# Mutating a minibinder against phosphoglycolate phosphatase

The target, phosphoglycolate phosphatase from Hydrogenothermaceae: MRHLELYIFDLDGTLLDSGKDIALAANYAFEKLNLKTFSEEEIISKVGYGAKKLIEDLIPEYPQEIKDKALEYFKEFYYSNPVIYSKLYDGAEETLKKLKELSKKVAVVTNKYEALSTEILKKLNVIDYIDLVVGADTTSEKKPHPLPVFYTLEKLKSDKDKSIIIGDSETDVLTGKNAGIKTALVLQGYGNKDLALSLNPDYVLDSLKFI

The starting binder, 77 residues long: MLSESAKKVKEALEKYKKIMKENPGLTKEELLEIREAFAKVNHEAYDESRKNGESLSEIFKAVKEFIDFFLEVMKKK

The two are predicted to dock like this:
Amino acid sequence: MRHLELYIFDLDGTLLDSGKDIALAANYAFEKLNLKTFSEEEIISKVGYGAKKLIEDLIPEYPQEIKDKALEYFKEFYYSNPVIYSKLYDGAEETLKKLKELSKKVAVVTNKYEALSTEILKKLNVIDYIDLVVGADTTSEKKPHPLPVFYTLEKLKSDKDKSIIIGDSETDVLTGKNAGIKTALVLQGYGNKDLALSLNPDYVLDSLKFI
Amino acid sequence: MLSESAKKVKEALEKYKKIMKENPGLTKEELLEIREAFAKVNHEAYDESRKNGESLSEIFKAVKEFIDFFLEVMKKK
């Protein structure tokens, strides 16, 4: 890893322990619509492909109109309450600070919306370590499509051969493989580790401290 | 009219989807080889279209379709 110049981090489950806030926002939306709520564990198991997919996977039996309304309430709550329980994973701030001190480029590429992601990183006092935030709405495609990575490479003038994507789920490993950059799986967070490992990440790390 | 690069990616999509559909006994290793083969075509097409100033939209649509199908198949393994 010493020769790498660009470090691309996932947010939820990688830098950010956000499961409680995601679950709170989802259940707020369901309560507003007089729908069944879900346990935190059930909701977290479906995180990784963005809020729209999360809602659709939790209430697949309802009409699209209801799913769309739930997504609207989810966004309303979460944008108003971006950090209630969320915190950085152990080693996240230390690692971001170290990369900054080494003059490495740091990006966040997430399936969370860009504005929400940026606000959370500001509230947690780590935005200054991050050169670029790419959210689910920043480009026309989101992870595991490679476009968010191609966009990042262009904006930060970085070479594929000197770049790595780091995340907790199969989404990140597949994104890196689809973009032709190195991949690291962190054994924390919410992702399906069996599937993620089966995609043959280049590195497997117990925590962000080992970056 | 599709660029030559977009045609290549769409042809690769149809080829590899057909192989995965018609061969449910493919191992995880064989599926990963298929993904790698498609990714190579996609990488080359992306680079060429960017160099030539061509639209990327049809390439991206084909890539998204491949990814969605590949993940569906891999999750069943």
């Amino acid at each position: 890893m010493r020769h790498l110049e660009l470090y691309i981090f996932d947010l939820d489950g990688t830098l950010l322990d956000s499961g409680k806030d995601i679950a709170l926002a989802a259940n707020y939306a369901f309560e507003k619509l007089n729908l069944k709520t879900f346990s935190e564990e059930e909701i977290i198991s479906k995180v990784g492909y963005g809020a729209k997919k999360l809602i659709e996977d939790l209430i697949p039996e309802y009409p699209q109109e209801i799913k769309d309304k739930a997504l609207e309430y989810f966004k309303e709550f979460y944008y108003s309450n971006p950090v209630i329980y969320s915190k950085l994973y152990d080693g996240a701030e230390e690692t971001l600070k170290k990369l900054k001190e080494l003059s490495k480029k740091v990006a966040v590429v997430t399936n969370k919306y860009e504005a929400l992601s940026t606000e959370i990183l500001k509230k947690l006092n780590v935005i200054d370590y991050i050169d670029l935030v790419v959210g689910a709405d920043t480009t026309s495609e989101k992870k595991p499509h490679p476009l968010p990575v191609f966009y990042t490479l262009e904006k930060l003038k970085s070479d594929k051969d000197k770049s790595i994507i780091i995340g907790d789920s199969e989404t990140d490993v597949l994104t890196g493989k689809n973009a032709g950059i190195k991949t690291a799986l962190v054994l924390q967070g919410y992702g399906n580790k069996d599937l993620a490992l089966s995609l043959n990440p280049d590195y497997v790390l117990d925590s962000l401290k080992f970056i | 009219m599709l660029s030559e690069s977009a045609k290549k990616v769409k042809e690769a999509l149809e080829k590899y989807k057909k192989i995965m559909k018609e061969n449910p006994g493919l191992t995880k290793e064989e599926l990963l080889e298929i993904r790698e083969a498609f990714a190579k075509v996609n990488h080359e097409a992306y680079d060429e279209s960017r160099k030539n100033g061509e639209s990327l939209s049809e390439i991206f649509k084909a890539v998204k379709e491949f990814i969605d199908f590949f993940l569906e198949v891999m999750k069943k393994k």

The binder's second and third helices lay across a site built from helices and loops. There the target offered nonpolar surface at Pro144, Pro146, Leu147, Phe150, Leu174 and Leu199, and polar partners at His145, Glu154, Lys177 and Asn178. All structures and outcomes were computed, and none was measured in a laboratory.

## Leu71Ala

Binder Leu71, on helix 3, rested against target Tyr49 and Leu174. Modeling suggested that shortening it to alanine greatly loosened binding relative to the starting design. The variant could not be placed reliably on the target, perhaps because a methyl group left too much nonpolar surface uncovered. Leucine stayed.

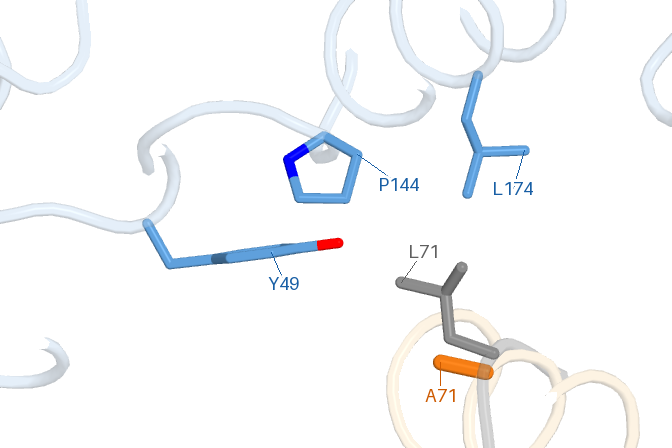
Leu71Ala is overlaid on the earlier design's pose, with the old side chain gray, the new one orange, and target Tyr49, Pro144 and Leu174 blue. Here and below, any dashes link polar atoms that lie close in one sampled model; only those that persist from model to model count as bonds in the text.

## Phe70Tyr

The neighboring binder residue, Phe70, touched target Leu199. Changing it to tyrosine probably cost a great deal of affinity, according to the prediction. No dependable binding arrangement emerged. The added hydroxyl may have been hard to accommodate in this particular design, and the mutation was dropped.

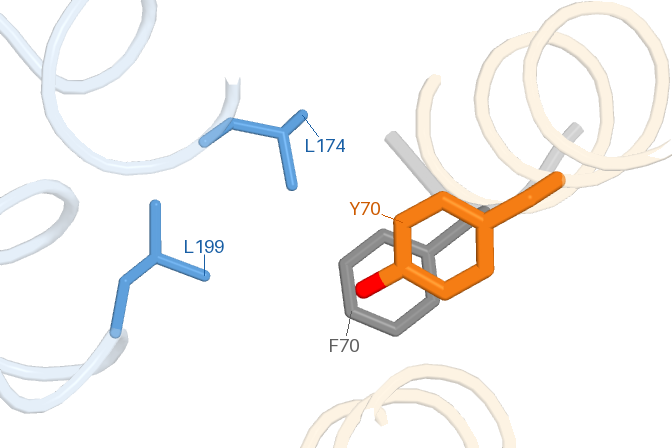
Phe70Tyr is shown with target Leu174 and Leu199.

## Lys76Ala

Binder Lys76, at the end of helix 3, made no lasting contact with the target. Alanine here was predicted to enhance affinity greatly over the starting design. It made no lasting contact either, although binder Arg35 gained a hydrogen bond to the backbone of target Lys177. The contacts did not readily explain so large a gain. This variant became the best design so far.

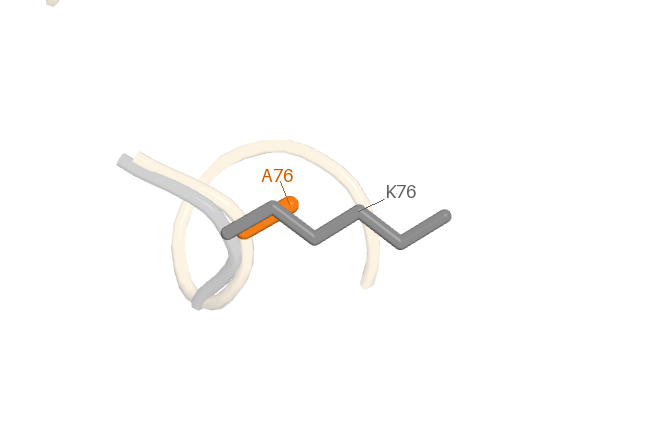
Lys76Ala is shown with no target residue close enough to draw.

## Arg50Lys

On helix 2, binder Arg50 formed a salt bridge with target Glu154. With lysine in its place, the binder outperformed the best design so far in predicted binding. The salt bridge survived, so the contacts gave no clear reason, though lysine may have presented its charge with better geometry. The mutation was carried forward.

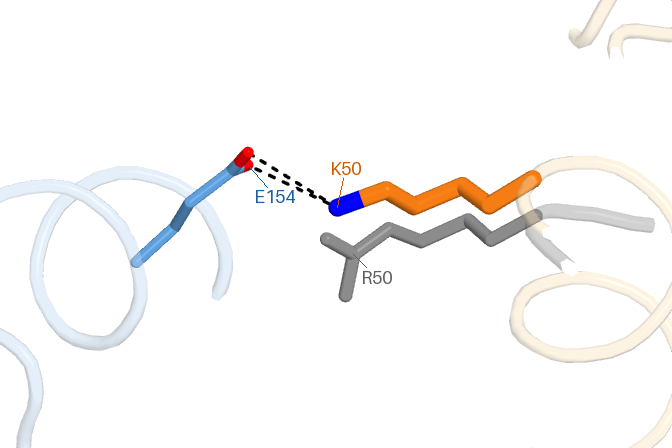
Arg50Lys is shown with target Glu154.

## Ile67Gln

Binder Ile67, on helix 3, sat against target Pro144, His145 and Asn178. Computed binding after its mutation to glutamine was much weaker, and the binder's placement became uncertain. A longer, polar side chain probably fitted poorly where a compact, branched one had been. Isoleucine was retained.

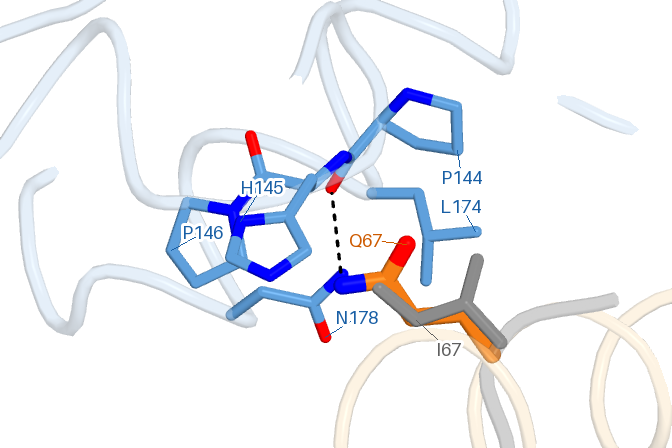
Ile67Gln is shown among target Pro144, His145, Leu174 and Asn178.

## Ile67Arg/Phe70His

This variant put arginine at binder position 67 and histidine in place of Phe70, which by now touched target Leu174 and Leu199. With both applied, the hold on the target was expected to weaken sharply. Modeling found no convincing complex. Added charge and polarity over nonpolar surface were plausible causes, but the mutations could not be judged separately. Neither was kept.

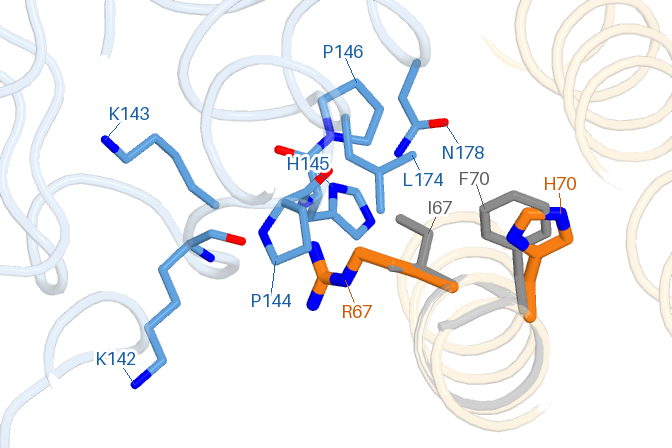
Ile67Arg/Phe70His is overlaid on the earlier design's pose near target Pro144, His145, Leu174 and Asn178.

## Arg35Gln/Asn42Gln

Two residues of binder helix 2 became glutamine. Arg35 had hydrogen-bonded to target Asn178 and the Lys177 backbone, while Asn42 only grazed target Pro146 and Phe150. The modeled complex suggested tighter binding than in the best design so far. Gln35 preserved the arginine's contacts, and Gln42 formed a hydrogen bond to the backbone of target Asn178. The extra reach at position 42 may have helped, but neither mutation was tested alone. Both were carried forward.

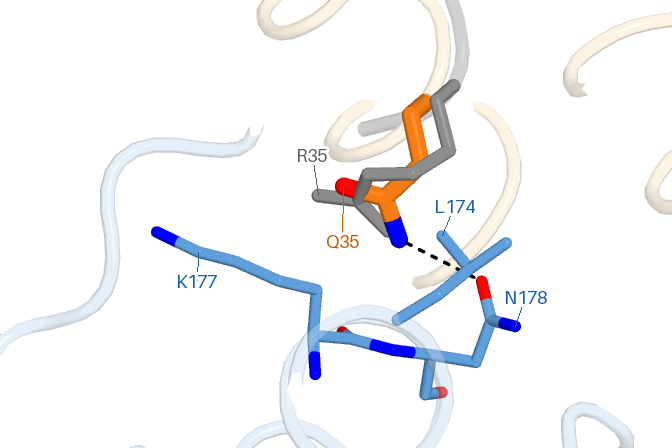
Arg35Gln is shown with target Leu174, Lys177 and Asn178.

## Phe70Val

Valine replaced binder Phe70, whose ring spanned target Leu174 and Leu199. The computed result was a probable loss of affinity. Valine, apparently too short, made no steady contact, and binder Met74 met target Leu199 instead. Phenylalanine remained.

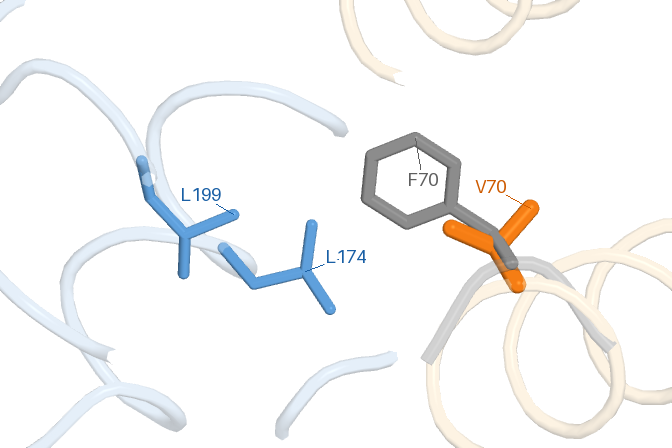
Phe70Val is shown with target Leu174 and Leu199.

## Lys28Arg/Phe70Tyr

Binder Lys28, on helix 2 against target Ser198, became arginine, while Phe70, over the two target leucines, became tyrosine. The pair was predicted to roughly preserve affinity. Arg28 still touched Ser198, and Tyr70 kept Leu174 but lost Leu199. Tyrosine had been very costly earlier, so either Arg28 or the mutations adopted since then presumably made it tolerable. The pair was not kept.

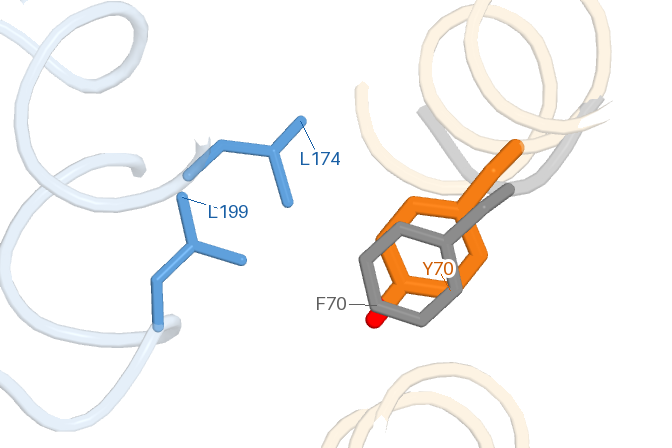
Phe70Tyr is shown beside target Leu174 and Leu199.

## Ile67Thr

Threonine replaced binder Ile67 beside target Pro144, His145 and Asn178. In the model, this variant performed like the best design so far. Thr67 touched target Pro144 and Leu174 and hydrogen-bonded to Asn178. Threonine shares isoleucine's branching at the beta carbon, which suggested that some polarity was acceptable in a similar shape. Isoleucine stayed.

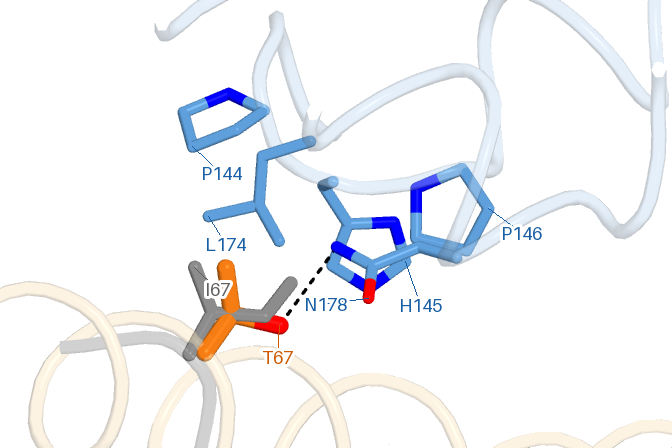
Ile67Thr is shown among target Pro144, His145, Leu174 and Asn178.

## Lys64Tyr

Binder Lys64, on helix 3, only brushed target Glu141 and His145. Predicted binding after its mutation to tyrosine was weaker. The ring lay against both residues, and the tyrosine hydrogen-bonded to target Glu141 and the Lys142 backbone. However, binder His43 and Phe60 lost their hydrogen bonds to target Asn178 and His145, respectively. The new contacts may have displaced more valuable ones. Lysine was retained.

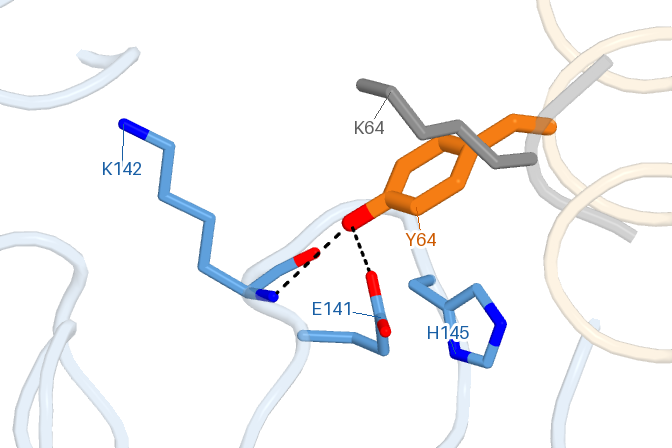
Lys64Tyr is shown with target Glu141, Lys142 and His145.

## Gln42Arg

Binder Gln42 hydrogen-bonded to the backbone of target Asn178. With arginine substituted, binding was expected to weaken greatly. Arg42 kept that bond and reached target Phe150, but binder His43 lost both its Phe150 contact and its own bond to Asn178. The larger side chain probably crowded its neighbor, and the mutation was discarded.

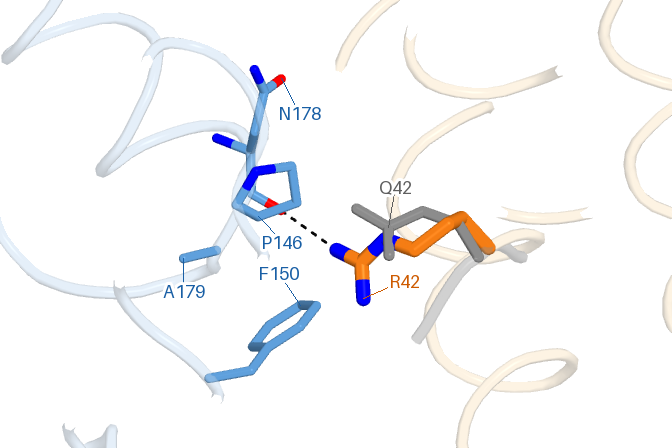
Gln42Arg is shown with target Pro146, Phe150, Asn178 and Ala179.

## Phe60Met

Binder Phe60, on helix 3, lay against target Glu141, His145 and Leu147, with its backbone hydrogen-bonded to His145. Modeling suggested that methionine left binding essentially unchanged. Met60 kept all but the Glu141 contact, and binder Tyr46 gained a hydrogen bond to target Glu154. A flexible nonpolar chain seemed an adequate substitute for the ring, but it was not adopted.

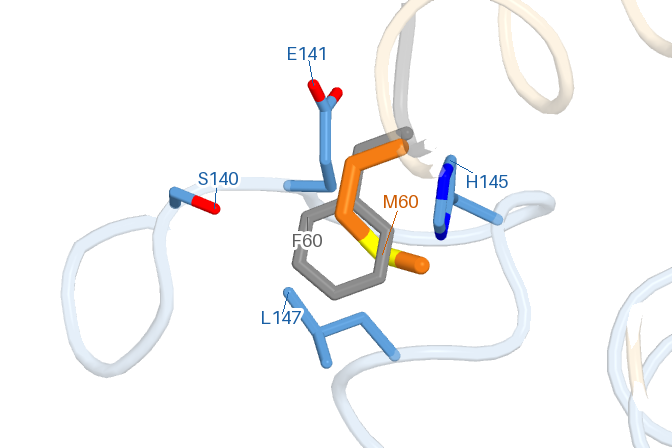
Phe60Met is shown with target Ser140, Glu141, His145 and Leu147.

## Ile67Val

Binder Ile67, still against target Pro144, His145 and Asn178, was trimmed to valine. The prediction indicated probably no real difference in affinity. Val67 retained only the Pro144 contact. As with threonine, a compact, beta-branched side chain appeared sufficient. The best design so far was unchanged.

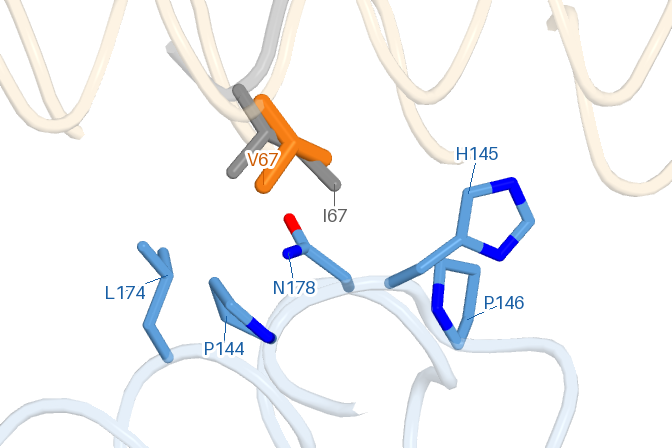
Ile67Val is shown among target Pro144, His145, Leu174 and Asn178.

## Tyr46Lys

On helix 2, binder Tyr46 leaned on target Phe150. Lysine was predicted to maintain about the same affinity. It also touched Phe150, probably through the hydrocarbon part of its side chain, and binder Phe60 now reached that ring too. Aromatic pairing at position 46 seemed unnecessary, although tyrosine stayed.

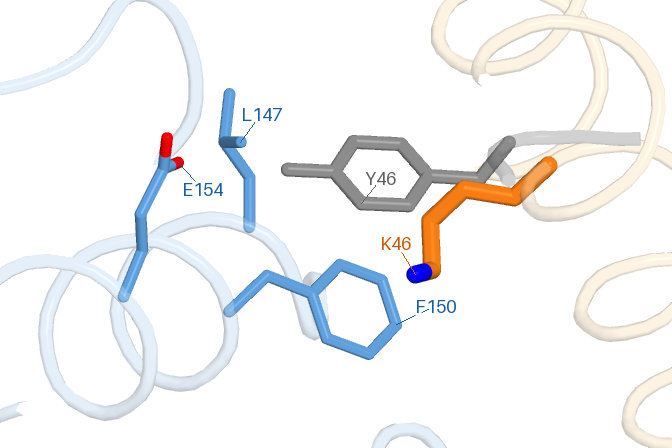
Tyr46Lys is shown with target Leu147, Phe150 and Glu154.

## Ile67Ser/Met74Ala

Two side chains on binder helix 3 were shortened: Ile67, beside target Pro144, to serine, and Met74, against target Ser198, to alanine. In predicted binding, the variant fell far below the best design so far. Ser67 hydrogen-bonded to target Asn178 but lost isoleucine's packing, and Ala74 scarcely reached target Leu195. Lost nonpolar contact at either or both positions was a likely cause. Neither mutation was kept.

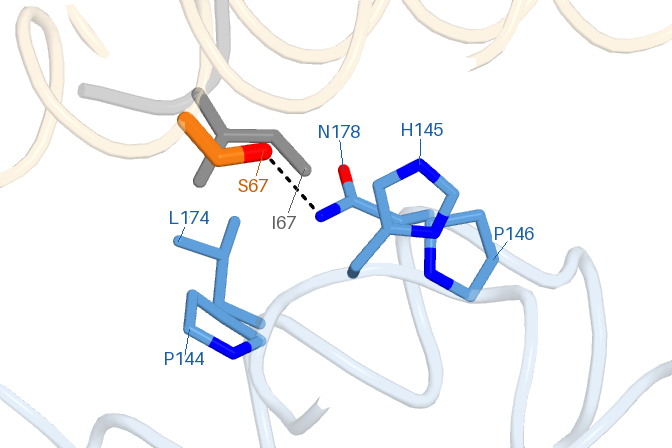
Ile67Ser is shown among target Pro144, His145, Leu174 and Asn178.

## The resulting design and the target's preferences

The best design overall carried Arg35Gln/Asn42Gln/Arg50Lys/Lys76Ala. Its interface was modeled with confidence, and its predicted binding was far better than at the start.

Its sequence: MLSESAKKVKEALEKYKKIMKENPGLTKEELLEIQEAFAKVQHEAYDESKKNGESLSEIFKAVKEFIDFFLEVMKAK

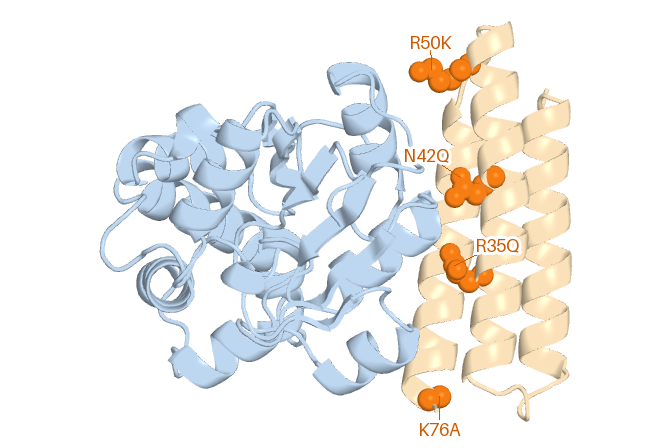
The final complex is shown with the target pale blue, the binder pale orange, and side chains that differ from the start as orange spheres.

On binder helix 3, the predictions favored mostly nonpolar coverage: leucine at 71 against target Leu174, phenylalanine at 70 across Leu174 and Leu199, and beta-branched isoleucine, valine or threonine at 67 against Pro144. Position 60 accepted phenylalanine or methionine beside target His145 and Leu147. Alanine was strongly preferred to lysine at 76, despite making no steady contact.

On binder helix 2, they favored polar partners: glutamines at 35 and 42, taken together, hydrogen-bonding alongside His43 to the target's Lys177–Asn178 segment, and lysine at 50 opposite Glu154. Either tyrosine or lysine served at 46 against target Phe150.

The predictions argued against small side chains at binder positions 70 and 71 and long polar ones at 67, while tyrosine at 70 depended on the rest of the sequence. They also disfavored arginine at 42 and tyrosine at 64, bulky residues that made new contacts while existing hydrogen bonds were lost.